# Mutations in an antibody Fv directed at an MPN domain protein

The target is an MPN domain-containing protein from Paremcibacter congregatus, possibly one domain of it. Its site combines a helix, nonpolar strand residues and loops rich in charged side chains.

Target sequence: MMQLILSDKLMTQICHHVAADYPREACGLLIGLRDGGDEGQVTGVVPSPNMAADPHVSFEIDPALILKYHKQLRDKDDIILGHYHSHPEGLARPSDRDRQQNYDPAMVWVIVQVSKGHIGGVKAFLAPETQADFDVVPIVLF

Starting Fv: VH: EVQLQQSGAELVKPGASVKLSCTASGFTFTNHYMHWVKQRPEQGLEWIGRINAHNGYTRYDPKFQGKATITADTSSNSAYLQVSSLTSEDTAVYYCARNRLLPRPLDYWGQGTSVTVSS VL: DIQMTQTTSSLSASLGDRVTISCRASQDISIYVNWYQQKPDGTVKLLIYYVEIPKSGVPSRFSGSGSGTDYSLTISNLEQEDVATYFCQQAKGSVWTFGGGTKLEIK

Co-folded model of the target and the binder:
Amino acid sequence: MMQLILSDKLMTQICHHVAADYPREACGLLIGLRDGGDEGQVTGVVPSPNMAADPHVSFEIDPALILKYHKQLRDKDDIILGHYHSHPEGLARPSDRDRQQNYDPAMVWVIVQVSKGHIGGVKAFLAPETQADFDVVPIVLF
Amino acid sequence: EVQLQQSGAELVKPGASVKLSCTASGFTFTNHYMHWVKQRPEQGLEWIGRINAHNGYTRYDPKFQGKATITADTSSNSAYLQVSSLTSEDTAVYYCARNRLLPRPLDYWGQGTSVTVSS
Amino acid sequence: DIQMTQTTSSLSASLGDRVTISCRASQDISIYVNWYQQKPDGTVKLLIYYVEIPKSGVPSRFSGSGSGTDYSLTISNLEQEDVATYFCQQAKGSVWTFGGGTKLEIK
């Protein structure tokens, strides 16, 4: 994937959720379009409760929310393109825990660094198809 | 309309190789994974593996590593399955199927290709 | 690898009956369960994905349920065209696996 297209409005929505949930990991779904694996376009952001047993160090998107959006997107061009989550006091890159929980190859990951309630950085990645590392994906704002 | 058309039946000898084809139409080939599934006579379905039709990355069930090779050709919208060092255990119907990008059901299947390994 | 078990290999039922086909996963697979129908001629079609979502065009008499490790497919008001083998499949793991199948026949 060469780039992830994301509007300023949707980026603001992600960052607002991340800041509000600090010091817990925030998470949610990215709804969008994917063209031949070359380009992703985020068309919607769906905040999720973090269902993880310890939401300060891990994330789990609510399975009921995932199911709801699979139903709503049935037979549409928009898909669950990926997800976002935050790293409180961590780096905007996949952690060892994130790598161990990569069950959905080719999914887009947006990782948001947050420190003391302030956004430190936002990066996108493409989940690996093999045991290789995650590929960095440039975010293009509009 | 979405179609996956598979190559015709094969009768092959032990120790040989066979290459099966699956030609896609009615959808954007490079937005999908192409999968191969094996079914031995009177048996269930076994997932062999898949290929990303855009970048060529594959994933296999470990049972098929070194036995099966999945490839794709974007110019012909086709996926291929090569099965090597054939034995009687490879006598099966081989299906191709696709899944759309996330979520991942196998929403369309080819008609199957019968391979018979006979001495 | 995540194993999928369908303990019932075959069922006989009458037209109009309600039948339930069970599937068990070796670990929690959340919503990532799909159901396929294989007709006697070998044709395979997706019926239900993510536990309970019918593919477009699937008759309303087909429904799915379950969570965790236990899942089922229910066929209400059985029709002659429902003679088939039914497979569950998990899509949570990096290696996809099918149940052994349940063959449904009409008496």
């Amino acid at each position: 994937m060469m780039q992830l297209i994301l509007s300023d409005k949707l980026m603001t929505q992600i960052c607002h959720h991340v800041a509000a949930d600090y010091p817990r990991e925030a998470c949610g779904l990215l709804i969008g379009l994917r063209d031949g694996g070359d380009e992703g376009q985020v068309t919607g952001v769906v905040p999720s409760p973090n269902m993880a047993a310890d939401p300060h160090v891990s994330f789990e998107i609510d399975p009921a929310l995932i199911l709801k959006y699979h139903k709503q997107l049935r037979d549409k061009d928009d898909i669950i393109l990926g997800h976002y989550h935050s790293h409180p006091e961590g780096l905007a890159r996949p952690s060892d825990r994130d790598r161990q929980q990569n069950y959905d190859p080719a999914m887009v990951w947006v990782i948001v660094q947050v420190s003391k309630g302030h956004i430190g950085g936002v990066k996108a990645f493409l989940a690996p198809e093999t045991q290789a590392d995650f590929d960095v994906v440039p975010i293009v704002l509009f | 309309e979405v179609q996956l058309q598979q190559s015709g039946a094969e009768l092959v000898k032990p120790g040989a190789s066979v290459k099966l084809s699956c030609t896609a139409s009615g959808f954007t080939f490079t937005n999908h994974y192409m999968h191969w599934v094996k079914q031995r006579p009177e048996q269930g379905l076994e997932w062999i593996g898949r290929i990303n039709a855009h970048n060529g990355y594959t994933r296999y069930d470990p049972k098929f590593q070194g036995k099966a090779t999945i490839t794709a050709d974007t110019s012909s919208n086709s996926a291929y399955l090569q099965v090597s060092s054939l034995t009687s255990e490879d006598t099966a119907v081989y299906y191709c199927a696709r899944n759309r990008l996330l979520p991942r059901p196998l929403d369309y299947w080819g008609q199957g290709t019968s391979v018979t390994v006979s001495s | 690898d995540i194993q999928m078990t369908q303990t019932t290999s075959s069922l006989s039922a009458s037209l109009g009956d309600r039948v339930t086909i069970s599937c068990r996963a070796s670990q929690d697979i959340s919503i990532y369960v799909n159901w396929y129908q294989q007709k006697p001629d070998g044709t395979v079609k997706l019926l239900i994905y993510y536990v309970e979502i019918p593919k477009s065009g699937v008759p309303s008499r087909f429904s799915g349920s379950g969570s965790g490790t236990d899942y089922s497919l229910t066929i209400s008001n059985l029709e002659q065209e429902d003679v088939a083998t039914y497979f569950c499949q998990q899509a949570k793991g990096s290696v996809w696996t099918f149940g052994g199948g349940t063959k449904l026949e009409i008496k």

Numbering is sequential along each chain. Binder residues are prefixed HC (heavy chain) or LC (light chain), and unprefixed residues belong to the target. All structures and outcomes here are predictions, with no experimental measurement behind them.

Initially, CDR-L1 and CDR-L2 cover the helix at I66, L67, H70 and K71. CDR-H3 reaches A106 and M107 on a strand, while CDR-H1 and CDR-H2 gather around loop residue E129. Each variant is built on and compared with the baseline, the best design so far.

## HC T30S and LC E52T

HC T30S with LC E52T ranks far lower than the starting design. In the baseline, LC E52 lies against L67 and forms a salt bridge with K71, whereas HC T30 only grazes G36. Losing the charge pair is a plausible cause, but the variant cannot be placed reliably and neither mutation is tested alone.

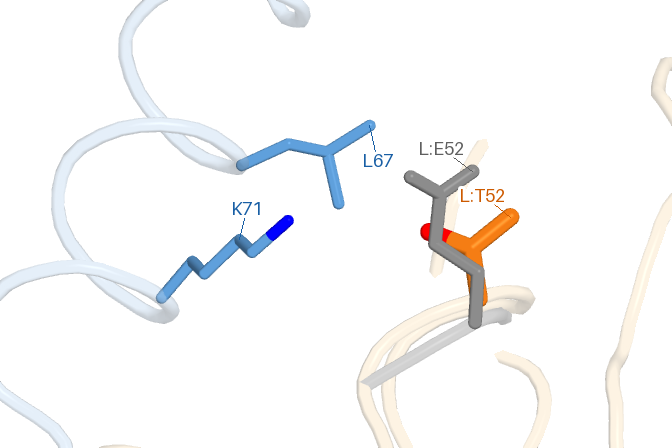
LC E52T beside L67 and K71, with the old side chain gray, the new one orange and target residues blue. The close-ups each come from a single predicted structure, whose polar contacts are dashed; the text follows the consensus of the predictions, so the two can differ.

## HC P105H and LC S94T

The pair HC P105H and LC S94T is favored by the calculation and enters the baseline. Neither position, in CDR-H3 and CDR-L3 respectively, contacts the target consistently before or after. Elsewhere, HC N52 loses its packing with E129. The contacts do not explain the gain.

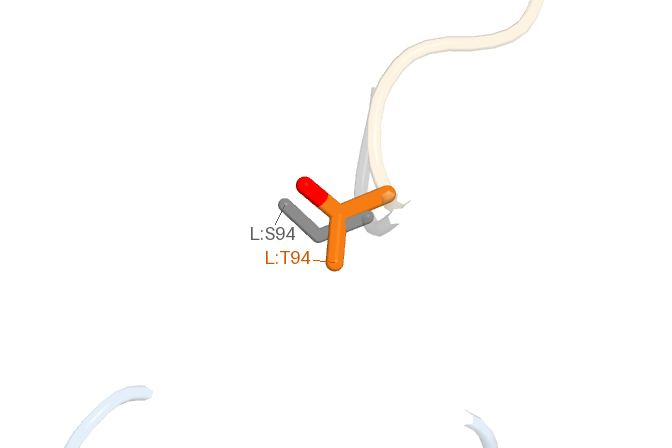
LC S94T, with no target residue near enough to draw.

## HC L102K

HC L102K is strongly disfavored. The CDR-H3 leucine rests on I79, L81, A106 and M107. The lysine keeps M107 but otherwise meets H70 and D104, forming a salt bridge with the latter, and HC P103 gains contact with H70. In this setting, the charge pair apparently fails to compensate for leaving most of the nonpolar patch.

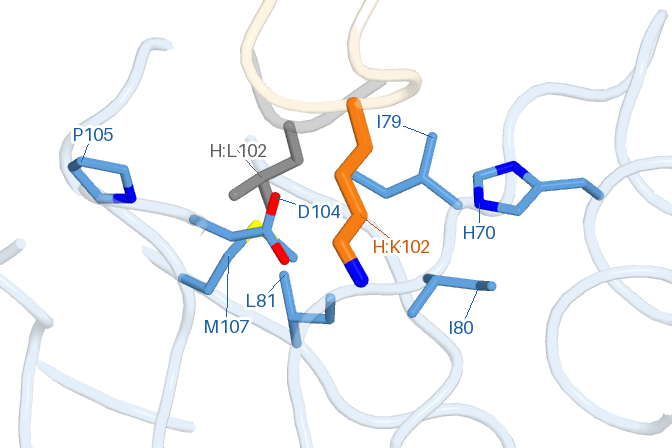
HC L102K among H70, I79, L81, D104 and M107.

## LC I53Y

With LC I53Y, the design ranks much lower. The CDR-L2 isoleucine fits against L67, H70, K71 and R74, while the tyrosine variant has no dependable placement. The larger ring may be too bulky for this close approach to the helix.

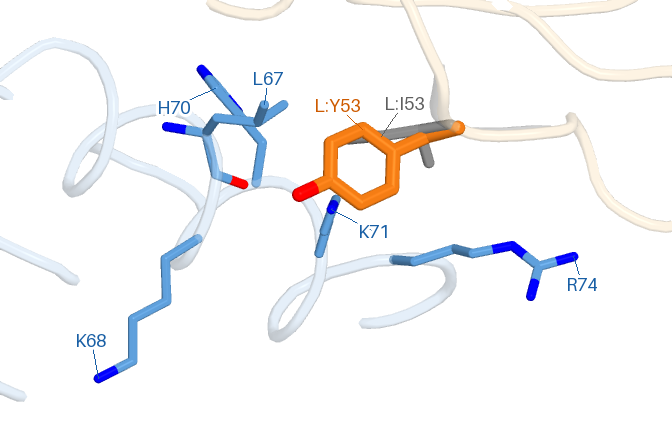
LC I53Y overlaid on the earlier design's pose, near L67, H70, K71 and R74.

## HC Y33Q and LC K55S

Combining HC Y33Q and LC K55S is computed to be unfavorable. The CDR-H1 tyrosine leans on E129 and hydrogen-bonds to it, whereas glutamine only brushes P105 and E129. LC position 55 stays marginally in touch with R74. Despite some new packing elsewhere, HC L102 loses L81 and A106, and HC N31 loses its bond to G36. The tyrosine's removal is the likelier cause, although it is not isolated.

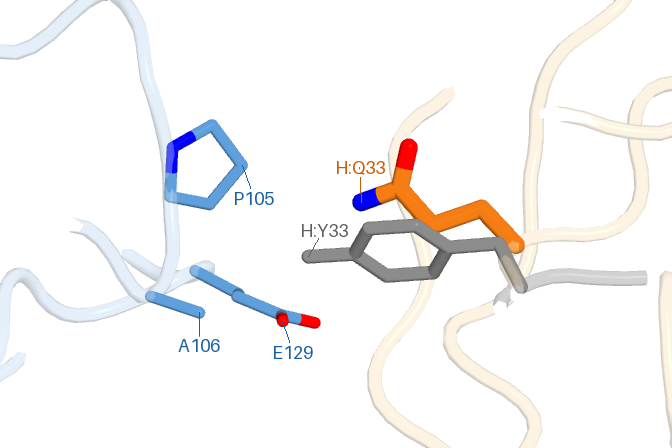
HC Y33Q with P105, A106 and E129.

## HC L102W and HC P103V

HC L102W plus HC P103V leaves the ranking essentially unchanged and is not retained. Tryptophan keeps I79 and M107, trades L81 for R34 and hydrogen-bonds to the A106 backbone. HC position 103 remains peripheral, and LC I31 gains P63. The strand patch seems to accept a larger residue that still covers it.

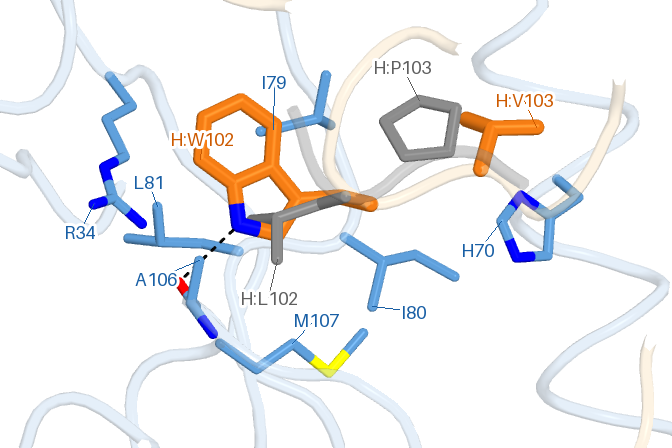
HC L102W and HC P103V near R34, H70, I79, A106 and M107.

## HC R104Q and LC K92N

The calculation disfavors HC R104Q with LC K92N. In CDR-H3, a salt bridge to D104 gives way to neutral packing against D104 and P105. In CDR-L3, a faint contact with Y103 becomes packing against N102. HC H54 and HC R59 gain hydrogen bonds, while LC E52 loses L67. The lost charge pair may outweigh the additions.

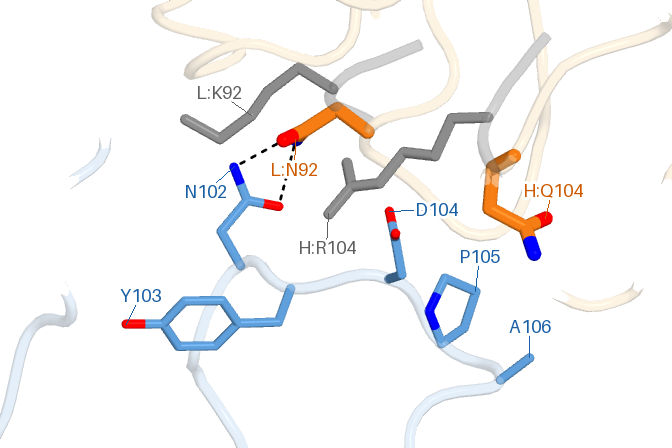
HC R104Q and LC K92N beside N102, Y103, D104 and P105.

## LC K92F

LC K92F ranks about level with the baseline, which is kept. Lysine and phenylalanine both merely skim Y103, suggesting that this position contributes little with either side chain.

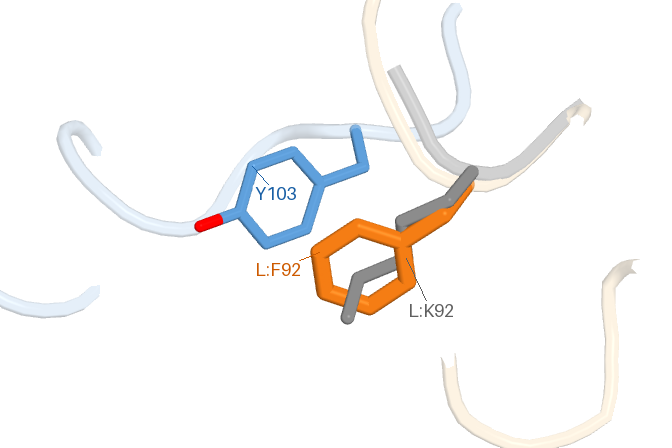
LC K92F next to Y103.

## LC I31L and LC S56A

Together, LC I31L and LC S56A are computed to be highly unfavorable. The CDR-L1 isoleucine contacts I66 and L67, whereas leucine contacts P63 and L67. LC position 56 stays at the fringe of R74 and D75. Isoleucine's branching may suit the helix better, but this modest shift does not fully explain so large a drop.

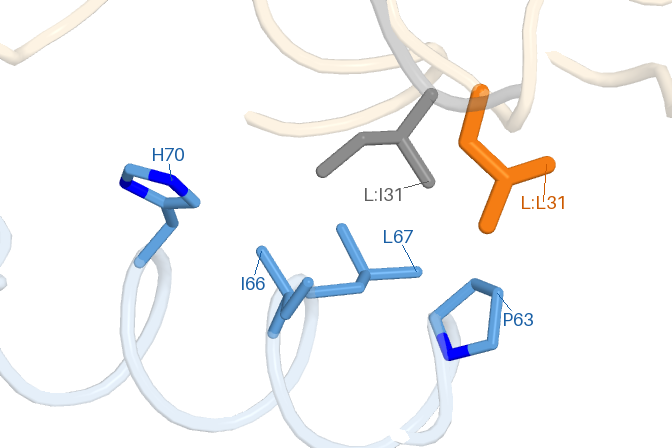
LC I31L against P63, I66, L67 and H70.

## HC Y57L and LC I31E

The variant carrying HC Y57L and LC I31E ranks far lower. The baseline sets HC Y57 against E129 and LC I31 against I66 and L67, and the variant yields no trustworthy pose. A carboxylate facing nonpolar helix residues is probably costly, and removing the CDR-H2 ring may contribute.

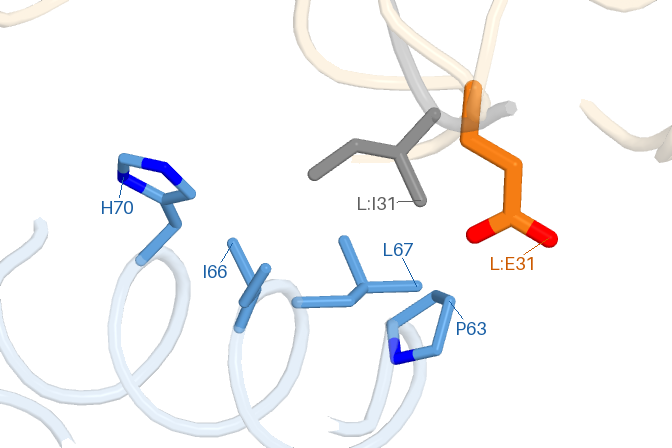
LC I31E overlaid on the earlier design's pose, with P63, I66, L67 and H70.

## HC L102K and HC P103L

HC L102K with HC P103L ranks higher, and both mutations are carried forward. Lysine now covers I79, L81, A106 and M107, as leucine did, and adds a hydrogen bond to the A106 backbone. HC position 103 exchanges a glancing contact with I79 for one with H70, and HC N31 loses its bond to G36.

HC L102K alone is strongly disfavored on the same baseline, so the difference between those variants lies in HC P103L. Replacing proline may free the loop to lay the lysine's hydrocarbon stem across the patch. The effect of HC P103L by itself is unknown.

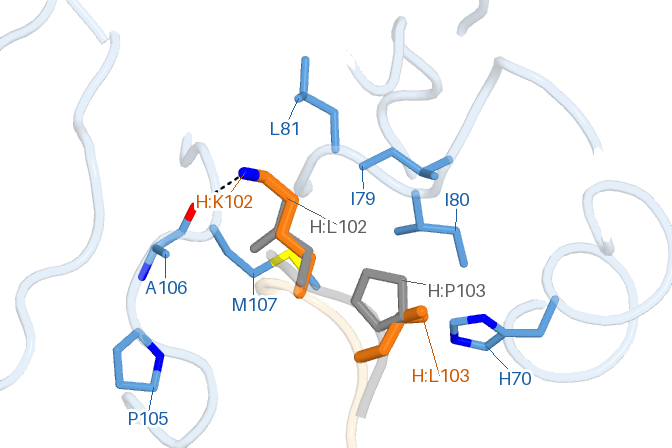
HC L102K and HC P103L with H70, I79, L81, A106 and M107.

## HC H54S

HC H54S is computed to be favorable and joins the baseline. This CDR-H2 histidine meets G36, G37 and D38 in the starting design, but it has no persistent contact by this stage, and neither does serine. The contacts leave the improvement unexplained.

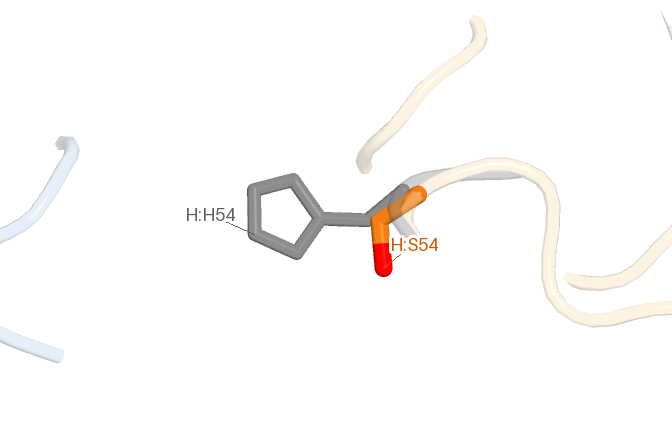
HC H54S, with no target residue within drawing range.

## HC R59N and LC Y49R

The calculation heavily disfavors HC R59N with LC Y49R. The shorter asparagine in CDR-H2 loses arginine's hydrogen bond to the E129 backbone. In the framework, LC R49 puts a positive charge near R74, which tyrosine only grazed. HC R100 also loses its bond to the R34 backbone and its salt bridge with D35, and HC K102 approaches the like charge of R34. Both repulsion and lost polar contacts plausibly contribute.

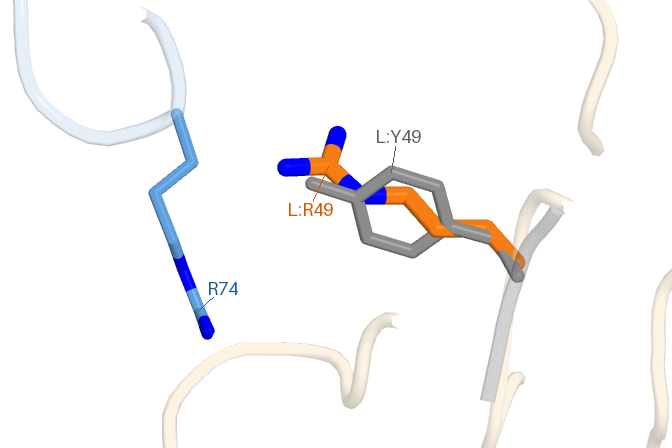
LC Y49R beside R74.

## LC K92F on the later baseline

Repeating LC K92F is computed to be neutral, and lysine stays. Contact with Y103 is again marginal for both residues, and new packing between HC K102 and A106 brings no evident benefit.

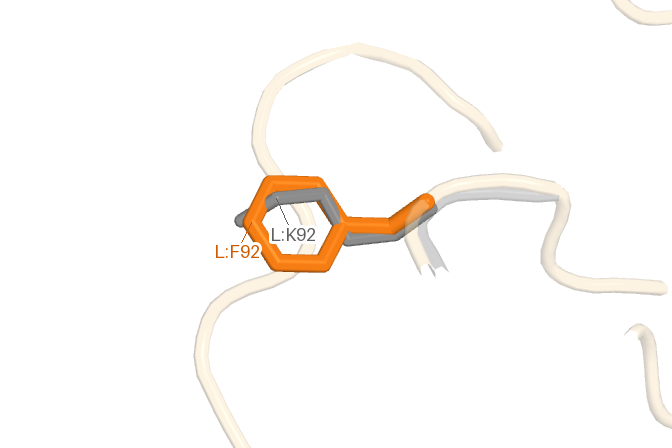
LC K92F, with no target residue close enough to show.

## The resulting design

The best design carries HC H54S, HC L102K, HC P103L, HC P105H and LC S94T. It ranks far higher than the start, and its interface is predicted with confidence. In this model, HC K102 rests on L81 and M107, HC L103 on I79, and LC T94 on Y103.

Final Fv: VH: EVQLQQSGAELVKPGASVKLSCTASGFTFTNHYMHWVKQRPEQGLEWIGRINASNGYTRYDPKFQGKATITADTSSNSAYLQVSSLTSEDTAVYYCARNRLKLRHLDYWGQGTSVTVSS VL: DIQMTQTTSSLSASLGDRVTISCRASQDISIYVNWYQQKPDGTVKLLIYYVEIPKSGVPSRFSGSGSGTDYSLTISNLEQEDVATYFCQQAKGTVWTFGGGTKLEIK

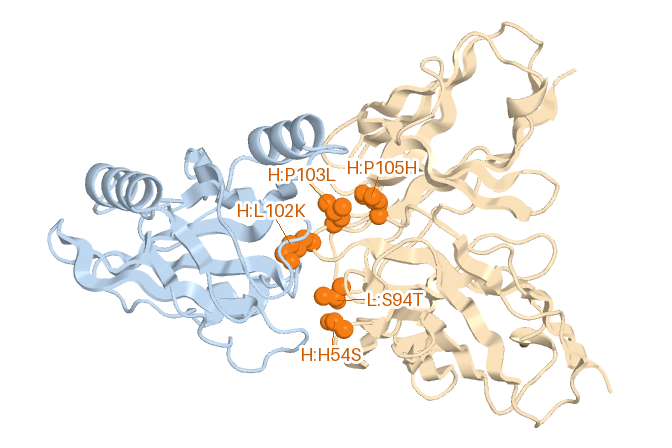
The final complex, with the target pale blue, the binder pale orange and side chains that differ from the start as orange spheres.

## What this target wants from a binder

Along the helix, the predictions favor isoleucine at LC 31 and LC 53, with an acidic LC 52 opposite K71. Around E129, they favor keeping the rings and hydrogen-bond donors supplied by HC Y33, HC N52, HC Y57 and HC R59. The acidic loop residues D35 and D104 pair with HC R100 and HC R104. Much of this rests on paired mutations or modelled contacts alone, so individual contributions remain uncertain.

The strand patch around L81 and M107 appears to need hydrocarbon cover from HC 102. Leucine or tryptophan supplies it, and lysine is favored with leucine at HC 103 but strongly disfavored with proline there. LC 92 tolerates either lysine or phenylalanine.

The predictions argue against a bulky ring at LC 53 and, less directly, against altered branching or negative charge at LC 31, positive charge beside R74, and removal of the polar partners of K71, D104 and E129.